The binder covered a surface of the phage tail assembly protein from Negativicutes made of two helical stretches and their adjoining loops, where hydrophobic side chains lay beside polar groups and exposed backbone. None of the designs was made or assayed, and all structures and binding outcomes were computed.

Target sequence: MKEKENELVNAEIVDQENILHLTTPLPNGQTEIYFDFAKLNGYALLACMSQAKKKDKLMTVPALSMEYQAMVAAAAAKMKYDDILNLSGPDFMAACLKAQNFLLPKEP

Starting sequence of the 66-residue helical minibinder: SPPTEADKFMAELYALFRKYQQFRNPQILKNLRRAMNLHERVYPDDPAAMAKLAELRREVAESAAQ

Here is the predicted structure of the unmutated complex.
Amino acid sequence: MKEKENELVNAEIVDQENILHLTTPLPNGQTEIYFDFAKLNGYALLACMSQAKKKDKLMTVPALSMEYQAMVAAAAAKMKYDDILNLSGPDFMAACLKAQNFLLPKEP
Amino acid sequence: SPPTEADKFMAELYALFRKYQQFRNPQILKNLRRAMNLHERVYPDDPAAMAKLAELRREVAESAAQ
């Protein structure tokens, strides 16, 4: 019972943090985007940072930069940056929020 | 004089707070609280930064209670 409940809680946490349920389906009919943030290594994150700094020259805290969040979201989803920017306003914001949640330090 | 790094961080916190006020998304509030905690860890010995952070925490708590 405890192990099954822990598995269900863990699946809900992964769903909340890694899956975006789109309000507007993609052109191919897809209704969800999966963000595999855990697979991004330091090379991937630094590549995102380099690209984001070109667009957000005033970046001071990367985890709070929407450009960096969008680059990280795109990389985690194996999508182009422009594909993230072409999401509806609410879906774009939700994608950036999931990236921000990944980028911010965990609570002690 | 130009803004300090702490001033720039505080400006980003207020920008995130305005998004929370506009959209009322609970995930924004959660991330804002984590970002405020990060600011506290980065500037623990800066009294001016800590005073500004304390004011922001009050504003956020008041807004979240509405």
């Amino acid at each position: 019972m405890k192990e099954k409940e822990n598995e269900l809680v863990n699946a809900e946490i992964v769903d909340q943090e890694n899956i975006l349920h789109l309000t507007t389906p993609l052109p191919n009919g897809q209704t969800e985007i999966y963000f595999d943030f855990a697979k991004l290594n330091g090379y991937a994150l630094l590549a995102c940072m380099s690209q984001a700094k070109k667009k957000d020259k005033l970046m001071t805290v990367p985890a709070l930069s929407m450009e960096y969040q969008a680059m990280v979201a795109a990389a985690a989803a194996k999508m182009k940056y422009d594909d993230i920017l072409n999401l509806s306003g609410p879906d774009f914001m939700a994608a950036c929020l999931k990236a921000q949640n990944f980028l911010l330090p965990k609570e002690p | 004089s130009p803004p300090t790094e702490a001033d720039k961080f505080m400006a980003e916190l207020y920008a995130l707070f305005r998004k929370y006020q506009q959209f009322r998304n609970p995930q924004i509030l959660k991330n804002l609280r984590r970002a405020m905690n990060l600011h506290e860890r980065v500037y623990p010995d800066d009294p001016a930064a800590m005073a500004k952070l304390a004011e922001l925490r009050r504003e956020v708590a008041e807004s979240a209670a509405q």

Each step introduced mutations into the parent, the best binder up to that point.

In the first step, Ile28Arg with Leu38Ala ranked far worse than the starting design. These second-helix residues had rested against target Leu97 and Pro105, respectively, and the variant could not be placed reliably. A charge beside leucine and a shortened side chain beside proline may both have weakened hydrophobic packing.

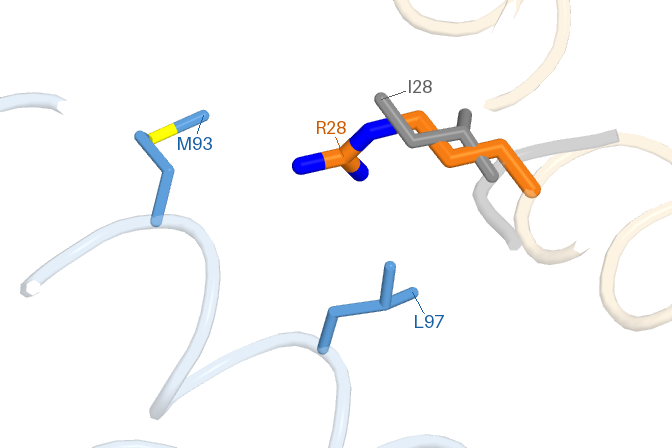
Ile28Arg is shown with target Met93 and Leu97, with the old side chain gray, the new one orange and target residues blue. Each close-up shows one of several predicted models, with close polar atoms joined by dashes; a bond that most other predictions lack is treated as absent in the text.

Phe23Tyr with Asn31Tyr was predicted to bind far worse. Binder Phe23 had contacted target Met93, while Asn31 had hydrogen-bonded to target Gln100 and the Leu97 backbone. No dependable complex emerged, perhaps because a ring could not fit where the small amide had been.

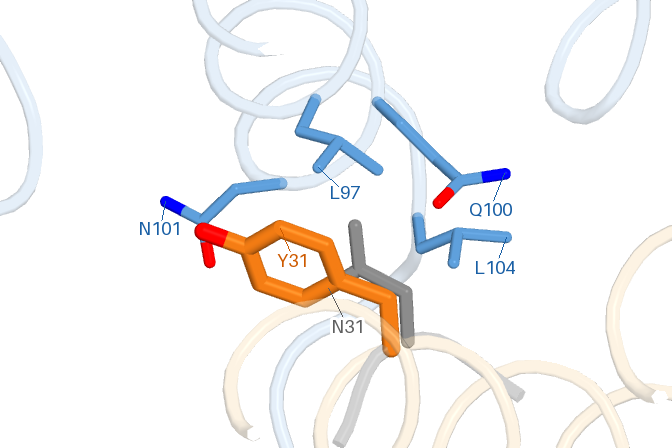
Asn31Tyr is shown with target Leu97, Gln100, Asn101 and Leu104.

Predicted affinity rose with Lys19Leu and Leu38Met, and both were carried forward. Leu19, on the first helix, grazed target Met93 as well as Met66, a setting that plausibly suited a nonpolar residue, and Met38 kept the contact with target Pro105. The binder's unchanged Glu12 gained hydrogen bonds to the backbone of target Thr60 and Val61.

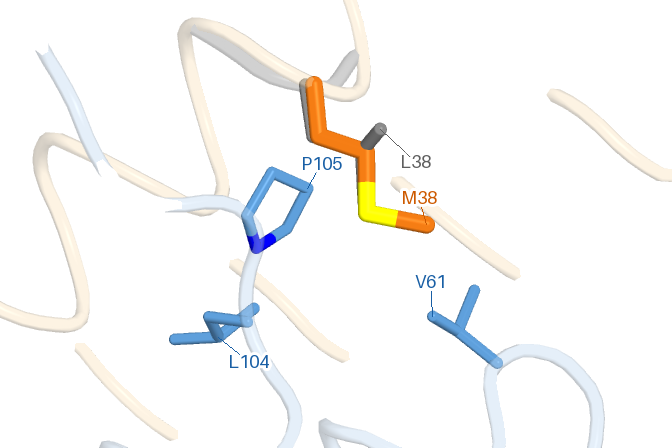
Leu38Met is shown with target Val61, Leu104 and Pro105.

Glu12His, Leu19Met, Arg34Ile and Arg41Val together ranked far worse, leaving the binding mode uncertain. Binder Arg34 had hydrogen-bonded to the backbone of target Asn101, Leu104 and Pro105, which an isoleucine side chain cannot do. Replacing it and Glu12 probably mattered more than altering the faint contacts at positions 19 and 41.

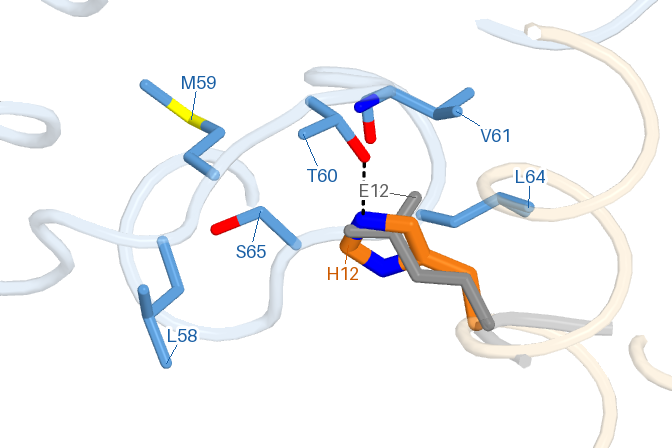
Glu12His is shown with target Thr60, Val61 and Leu64.

Glu12Gly with Asn31Arg was expected to hurt greatly, and gave no trustworthy complex. Glycine removed the side chain that had held the backbone of target Thr60 and Val61, while arginine may have been too long for the site beside target Gln100 and Leu104.

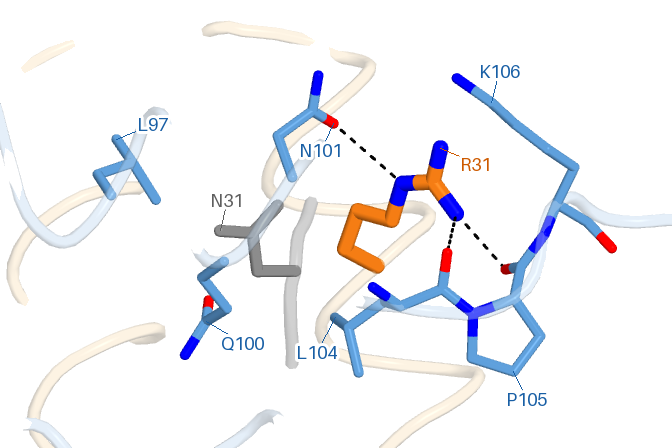
Asn31Arg is shown with target Leu97, Gln100 and Leu104.

With Glu12Thr, Leu16His, Asn37His and Arg41Asn, predicted affinity fell. Thr12 still touched target Leu64 but lacked the backbone bonds, and His37 gave up asparagine's hydrogen bond to target Glu107. A new bond from His16 to target Gln100 apparently did not compensate.

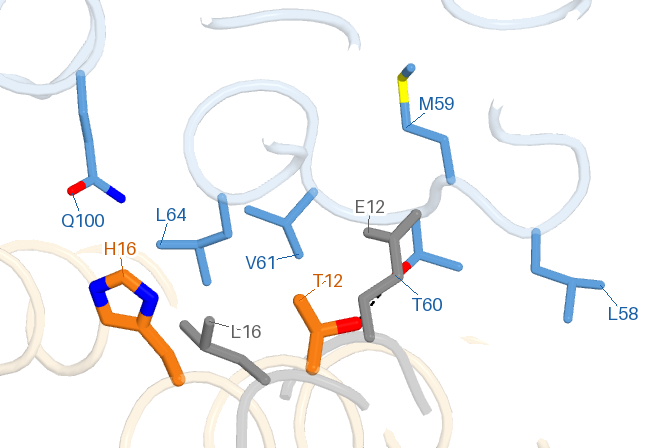
Glu12Thr and Leu16His are shown with target Thr60, Val61, Leu64 and Gln100.

The next step, Met10Leu, Leu19Lys, Met38Leu and His39Phe, ranked worse. Positions 10 and 39 made no lasting target contact. The other two mutations restored the starting residues, and binder Glu12 lost its bonds to target Thr60 and Val61, suggesting that these depended on how the binder sat elsewhere.

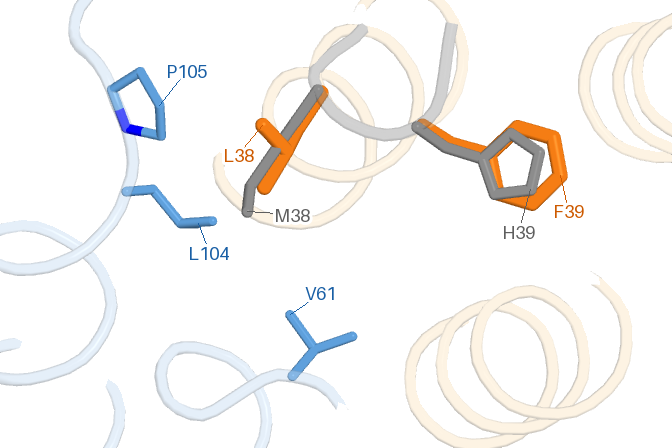
Met38Leu and His39Phe are shown with target Val61, Leu104 and Pro105.

Lys8Gln with Phe9Tyr, both on the first helix, was predicted to bind far worse. Gln8 added a hydrogen bond to target Thr60, Tyr9 stayed against target Val61 and Leu64, and binder Glu12 lost its packing against Thr60. These modest shifts did not explain so large a drop, although a hydroxyl among nonpolar groups can be costly.

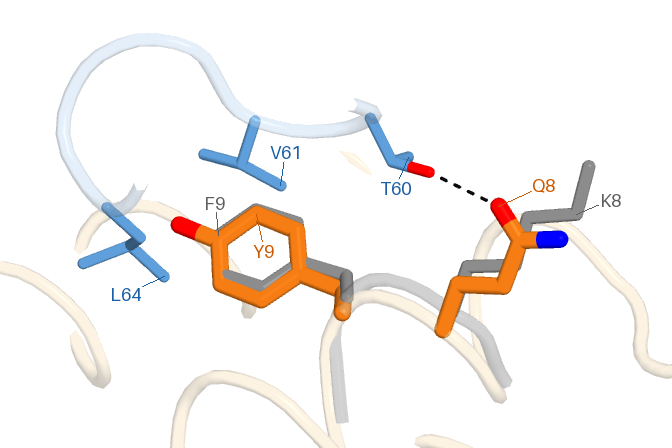
Phe9Tyr and Lys8Gln are shown with target Thr60, Val61 and Leu64.

Lys8Asn with Met38Phe ranked better and became the parent. The two positions kept their respective target partners, Thr60 and Pro105, while binder Arg41 settled against target Pro108 and Arg34 lost some contact with target Asn101. Aromatic rings stack well on proline, which may have contributed.

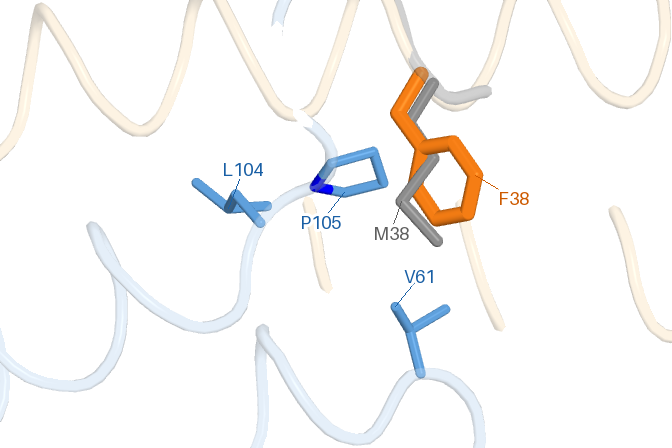
Met38Phe is shown with target Val61, Leu104 and Pro105.

Glu12Asp with Asn37Arg was expected to hurt. Arg37 traded a hydrogen bond for a salt bridge with target Glu107. Asp12 bonded to target Thr60 but lost both backbone bonds, suggesting that glutamate's reach mattered beyond its charge.

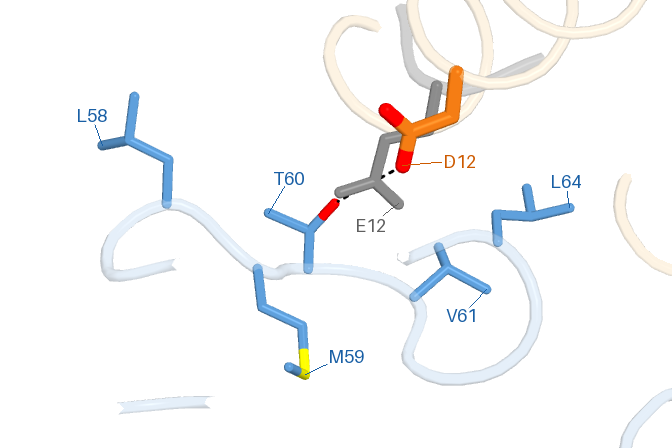
Glu12Asp is shown with target Thr60, Val61 and Leu64.

Glu5Gln, Phe9Trp, Phe38Trp and His39Phe raised predicted affinity, and all four were retained. Where Phe38 had packed only against target Pro105, the larger Trp38 also reached Val61 and Leu104, bridging the two loops. Trp9 kept target Val61 but lost Leu64, Gln5 remained marginal, and Phe39 stayed off the interface. The bridge was a likely source of the gain, though it was not tested alone.

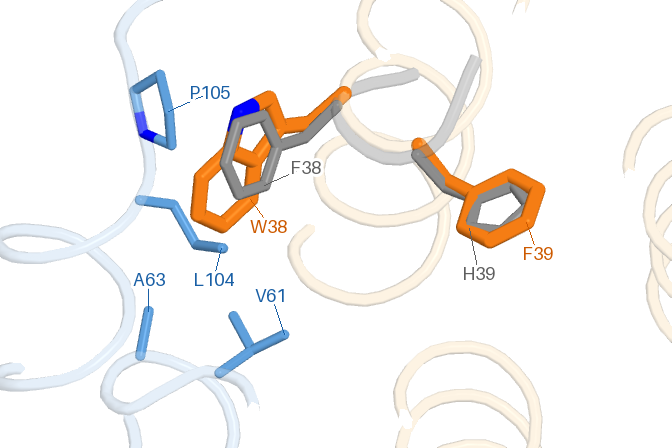
Phe38Trp and His39Phe are shown with target Val61, Ala63, Leu104 and Pro105.

Gln5Arg with Leu13Arg ranked far worse and could not be positioned with confidence. Gln5 had only brushed target Thr60, whereas Leu13 had lain against target Leu64, so a charge in that hydrophobic contact was the likelier cause.

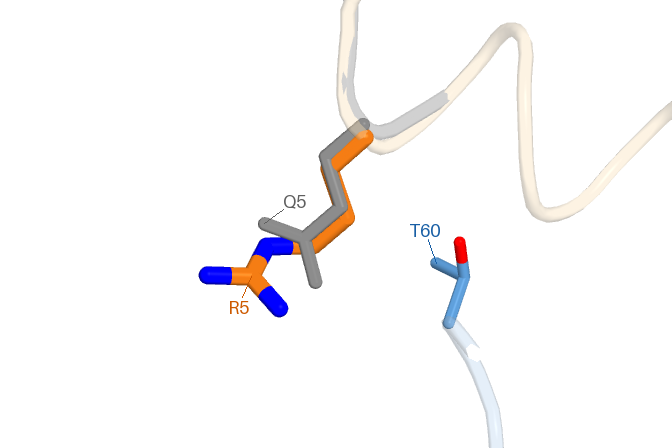
Gln5Arg is shown with target Thr60, with the variant laid onto the parent's pose.

Predicted affinity fell sharply with Phe23Tyr and Arg34Gly. Tyr23 preserved the contact with target Met93, but Gly34 made none of arginine's hydrogen bonds, and binder Arg41 no longer packed against target Pro108. The missing bonds seemed the main cost.

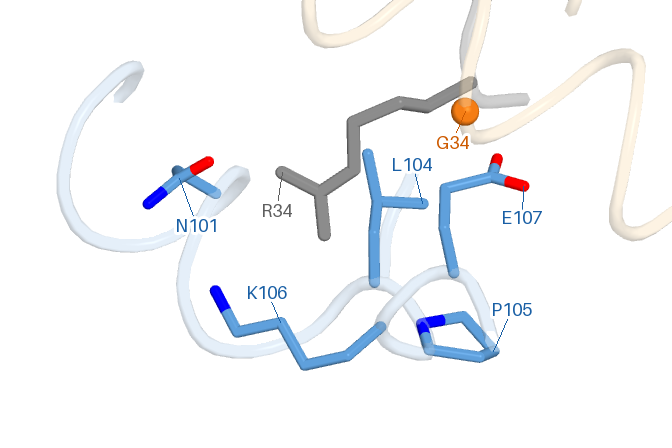
Arg34Gly is shown with target Asn101, Leu104, Pro105 and Glu107.

Asn8Tyr with Arg34Asp was predicted to bind far worse, with no reliable placement. Tyrosine added bulk where Asn8 had met target Thr60. Aspartate could not donate arginine's hydrogen bonds to the target backbone and may also have repelled target Glu107.

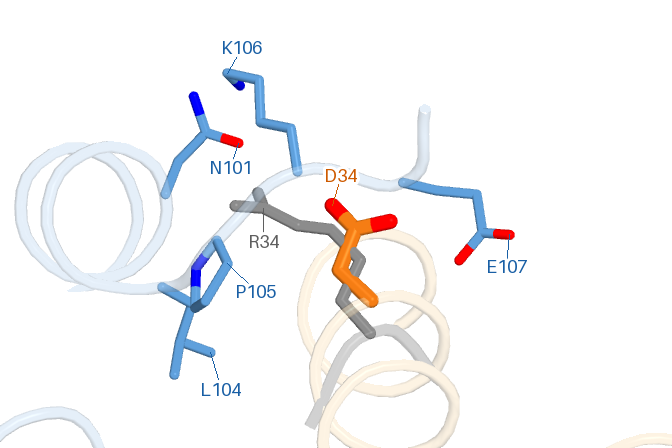
Arg34Asp is shown with target Asn101, Leu104, Pro105 and Glu107.

Asn8Lys with Ala48Asp ranked about the same, and the parent was kept. Lysine touched target Thr60 as asparagine had, and position 48, on the third helix, stayed clear of the target. This suggested that the earlier gain from Lys8Asn with Met38Phe owed more to the ring.

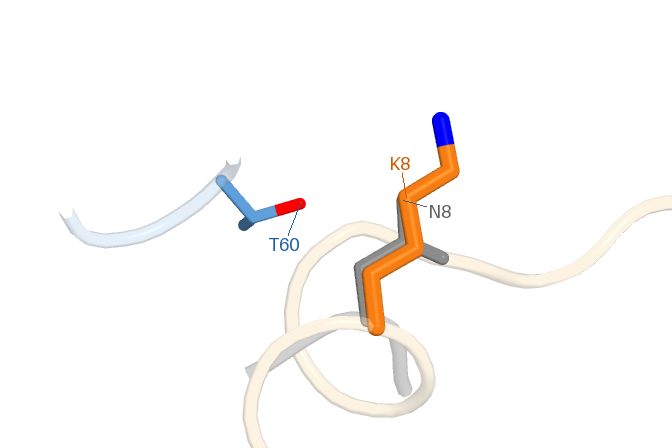
Asn8Lys is shown with target Thr60.

Glu12Met with Asn37Lys was expected to hurt severely. Met12 lay against target Val61, Leu64 and Ser65, and Lys37 formed a salt bridge with target Glu107. These contacts apparently could not replace the hydrogen bonds lost at both positions.

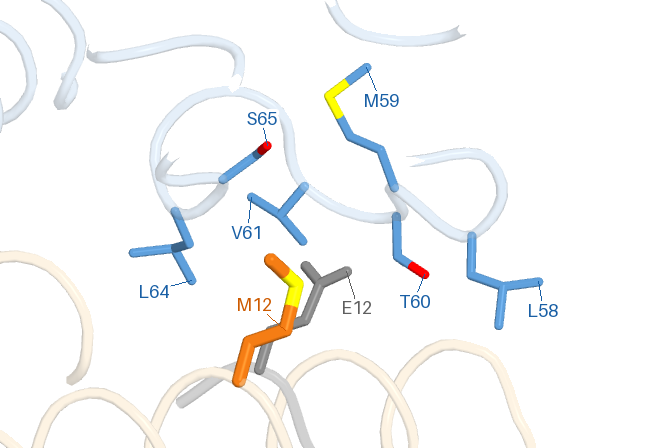
Glu12Met is shown with target Thr60, Val61, Leu64 and Ser65.

Leu19Phe, Arg34Tyr, Asn37Arg and Arg41Leu ranked far worse and yielded no credible complex. In the parent, Leu19 and Arg41 had contacted target Met93 and Pro108, and Asn37 had bonded to target Glu107. Loss of the Arg34 backbone bonds was again a plausible cause, though inseparable from the rest.

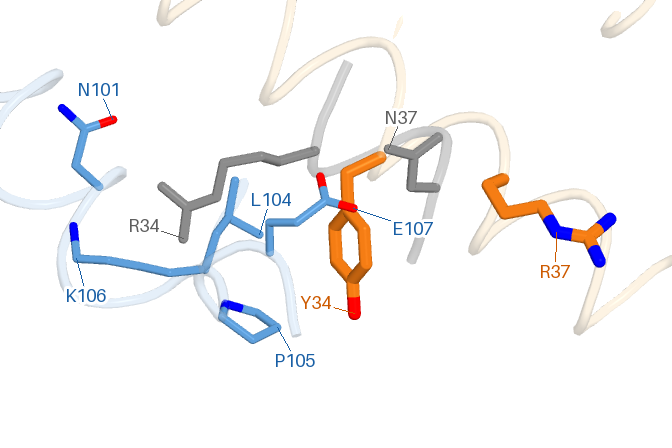
Arg34Tyr and Asn37Arg are shown with target Asn101, Leu104, Pro105 and Glu107.

Ile28Tyr with Arg41Phe lowered predicted affinity. The rings kept the contacts with target Leu97 and Pro108, and binder Gln27 and Asn31 gained bonds to target Asn101. However, binder Asn31 and Arg34 each lost a bond to the target backbone and Leu13 left target Leu64, as though the added bulk had shifted the binder.

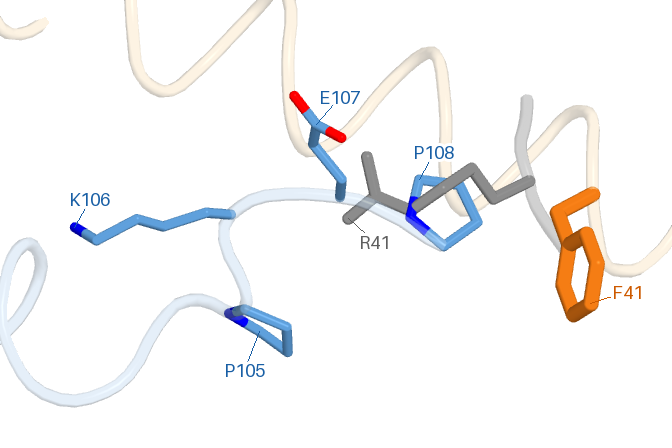
Arg41Phe is shown with target Pro105, Glu107 and Pro108.

The best design overall came from the eleventh step and differed from the start by Glu5Gln, Lys8Asn, Phe9Trp, Lys19Leu, Leu38Trp and His39Phe. It was predicted to bind far better than the starting design, with a confidently modelled interface.

Final sequence: SPPTQADNWMAELYALFRLYQQFRNPQILKNLRRAMNWFERVYPDDPAAMAKLAELRREVAESAAQ

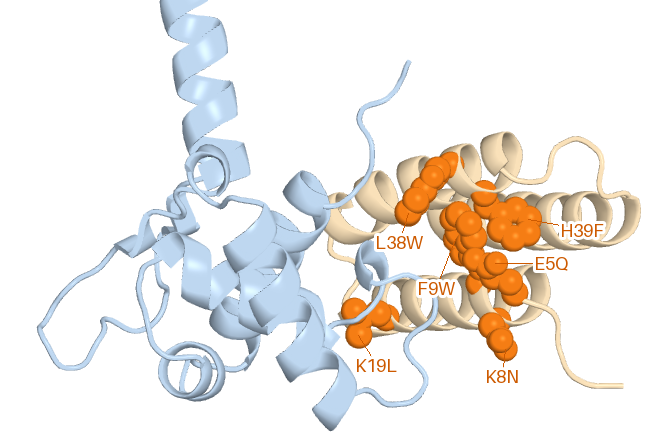
The final complex is shown with the target pale blue, the binder pale orange and side chains that differ from the start as orange spheres.

The predictions favored a binder that hydrogen-bonded to the backbone of both target loops, through Glu12 at one and Arg34 at the other, with compact amides at positions 31 and 37 facing target Gln100 and Glu107. Every variant that replaced one of these four ranked worse, although always alongside other mutations. Around them, the predictions favored hydrophobic side chains: a large aromatic at 38 spanning target Val61, Leu104 and Pro105, Trp9 and Leu13 against target Val61 and Leu64, Leu19 and Phe23 against target Met93, and Ile28 against target Leu97. Position 8 accepted asparagine or lysine. The changes to avoid, judging from combined mutations, were arginine at 13 or 28, tyrosine at 9, 23 or 28, and giving up backbone hydrogen bonds in return for extra packing or a salt bridge.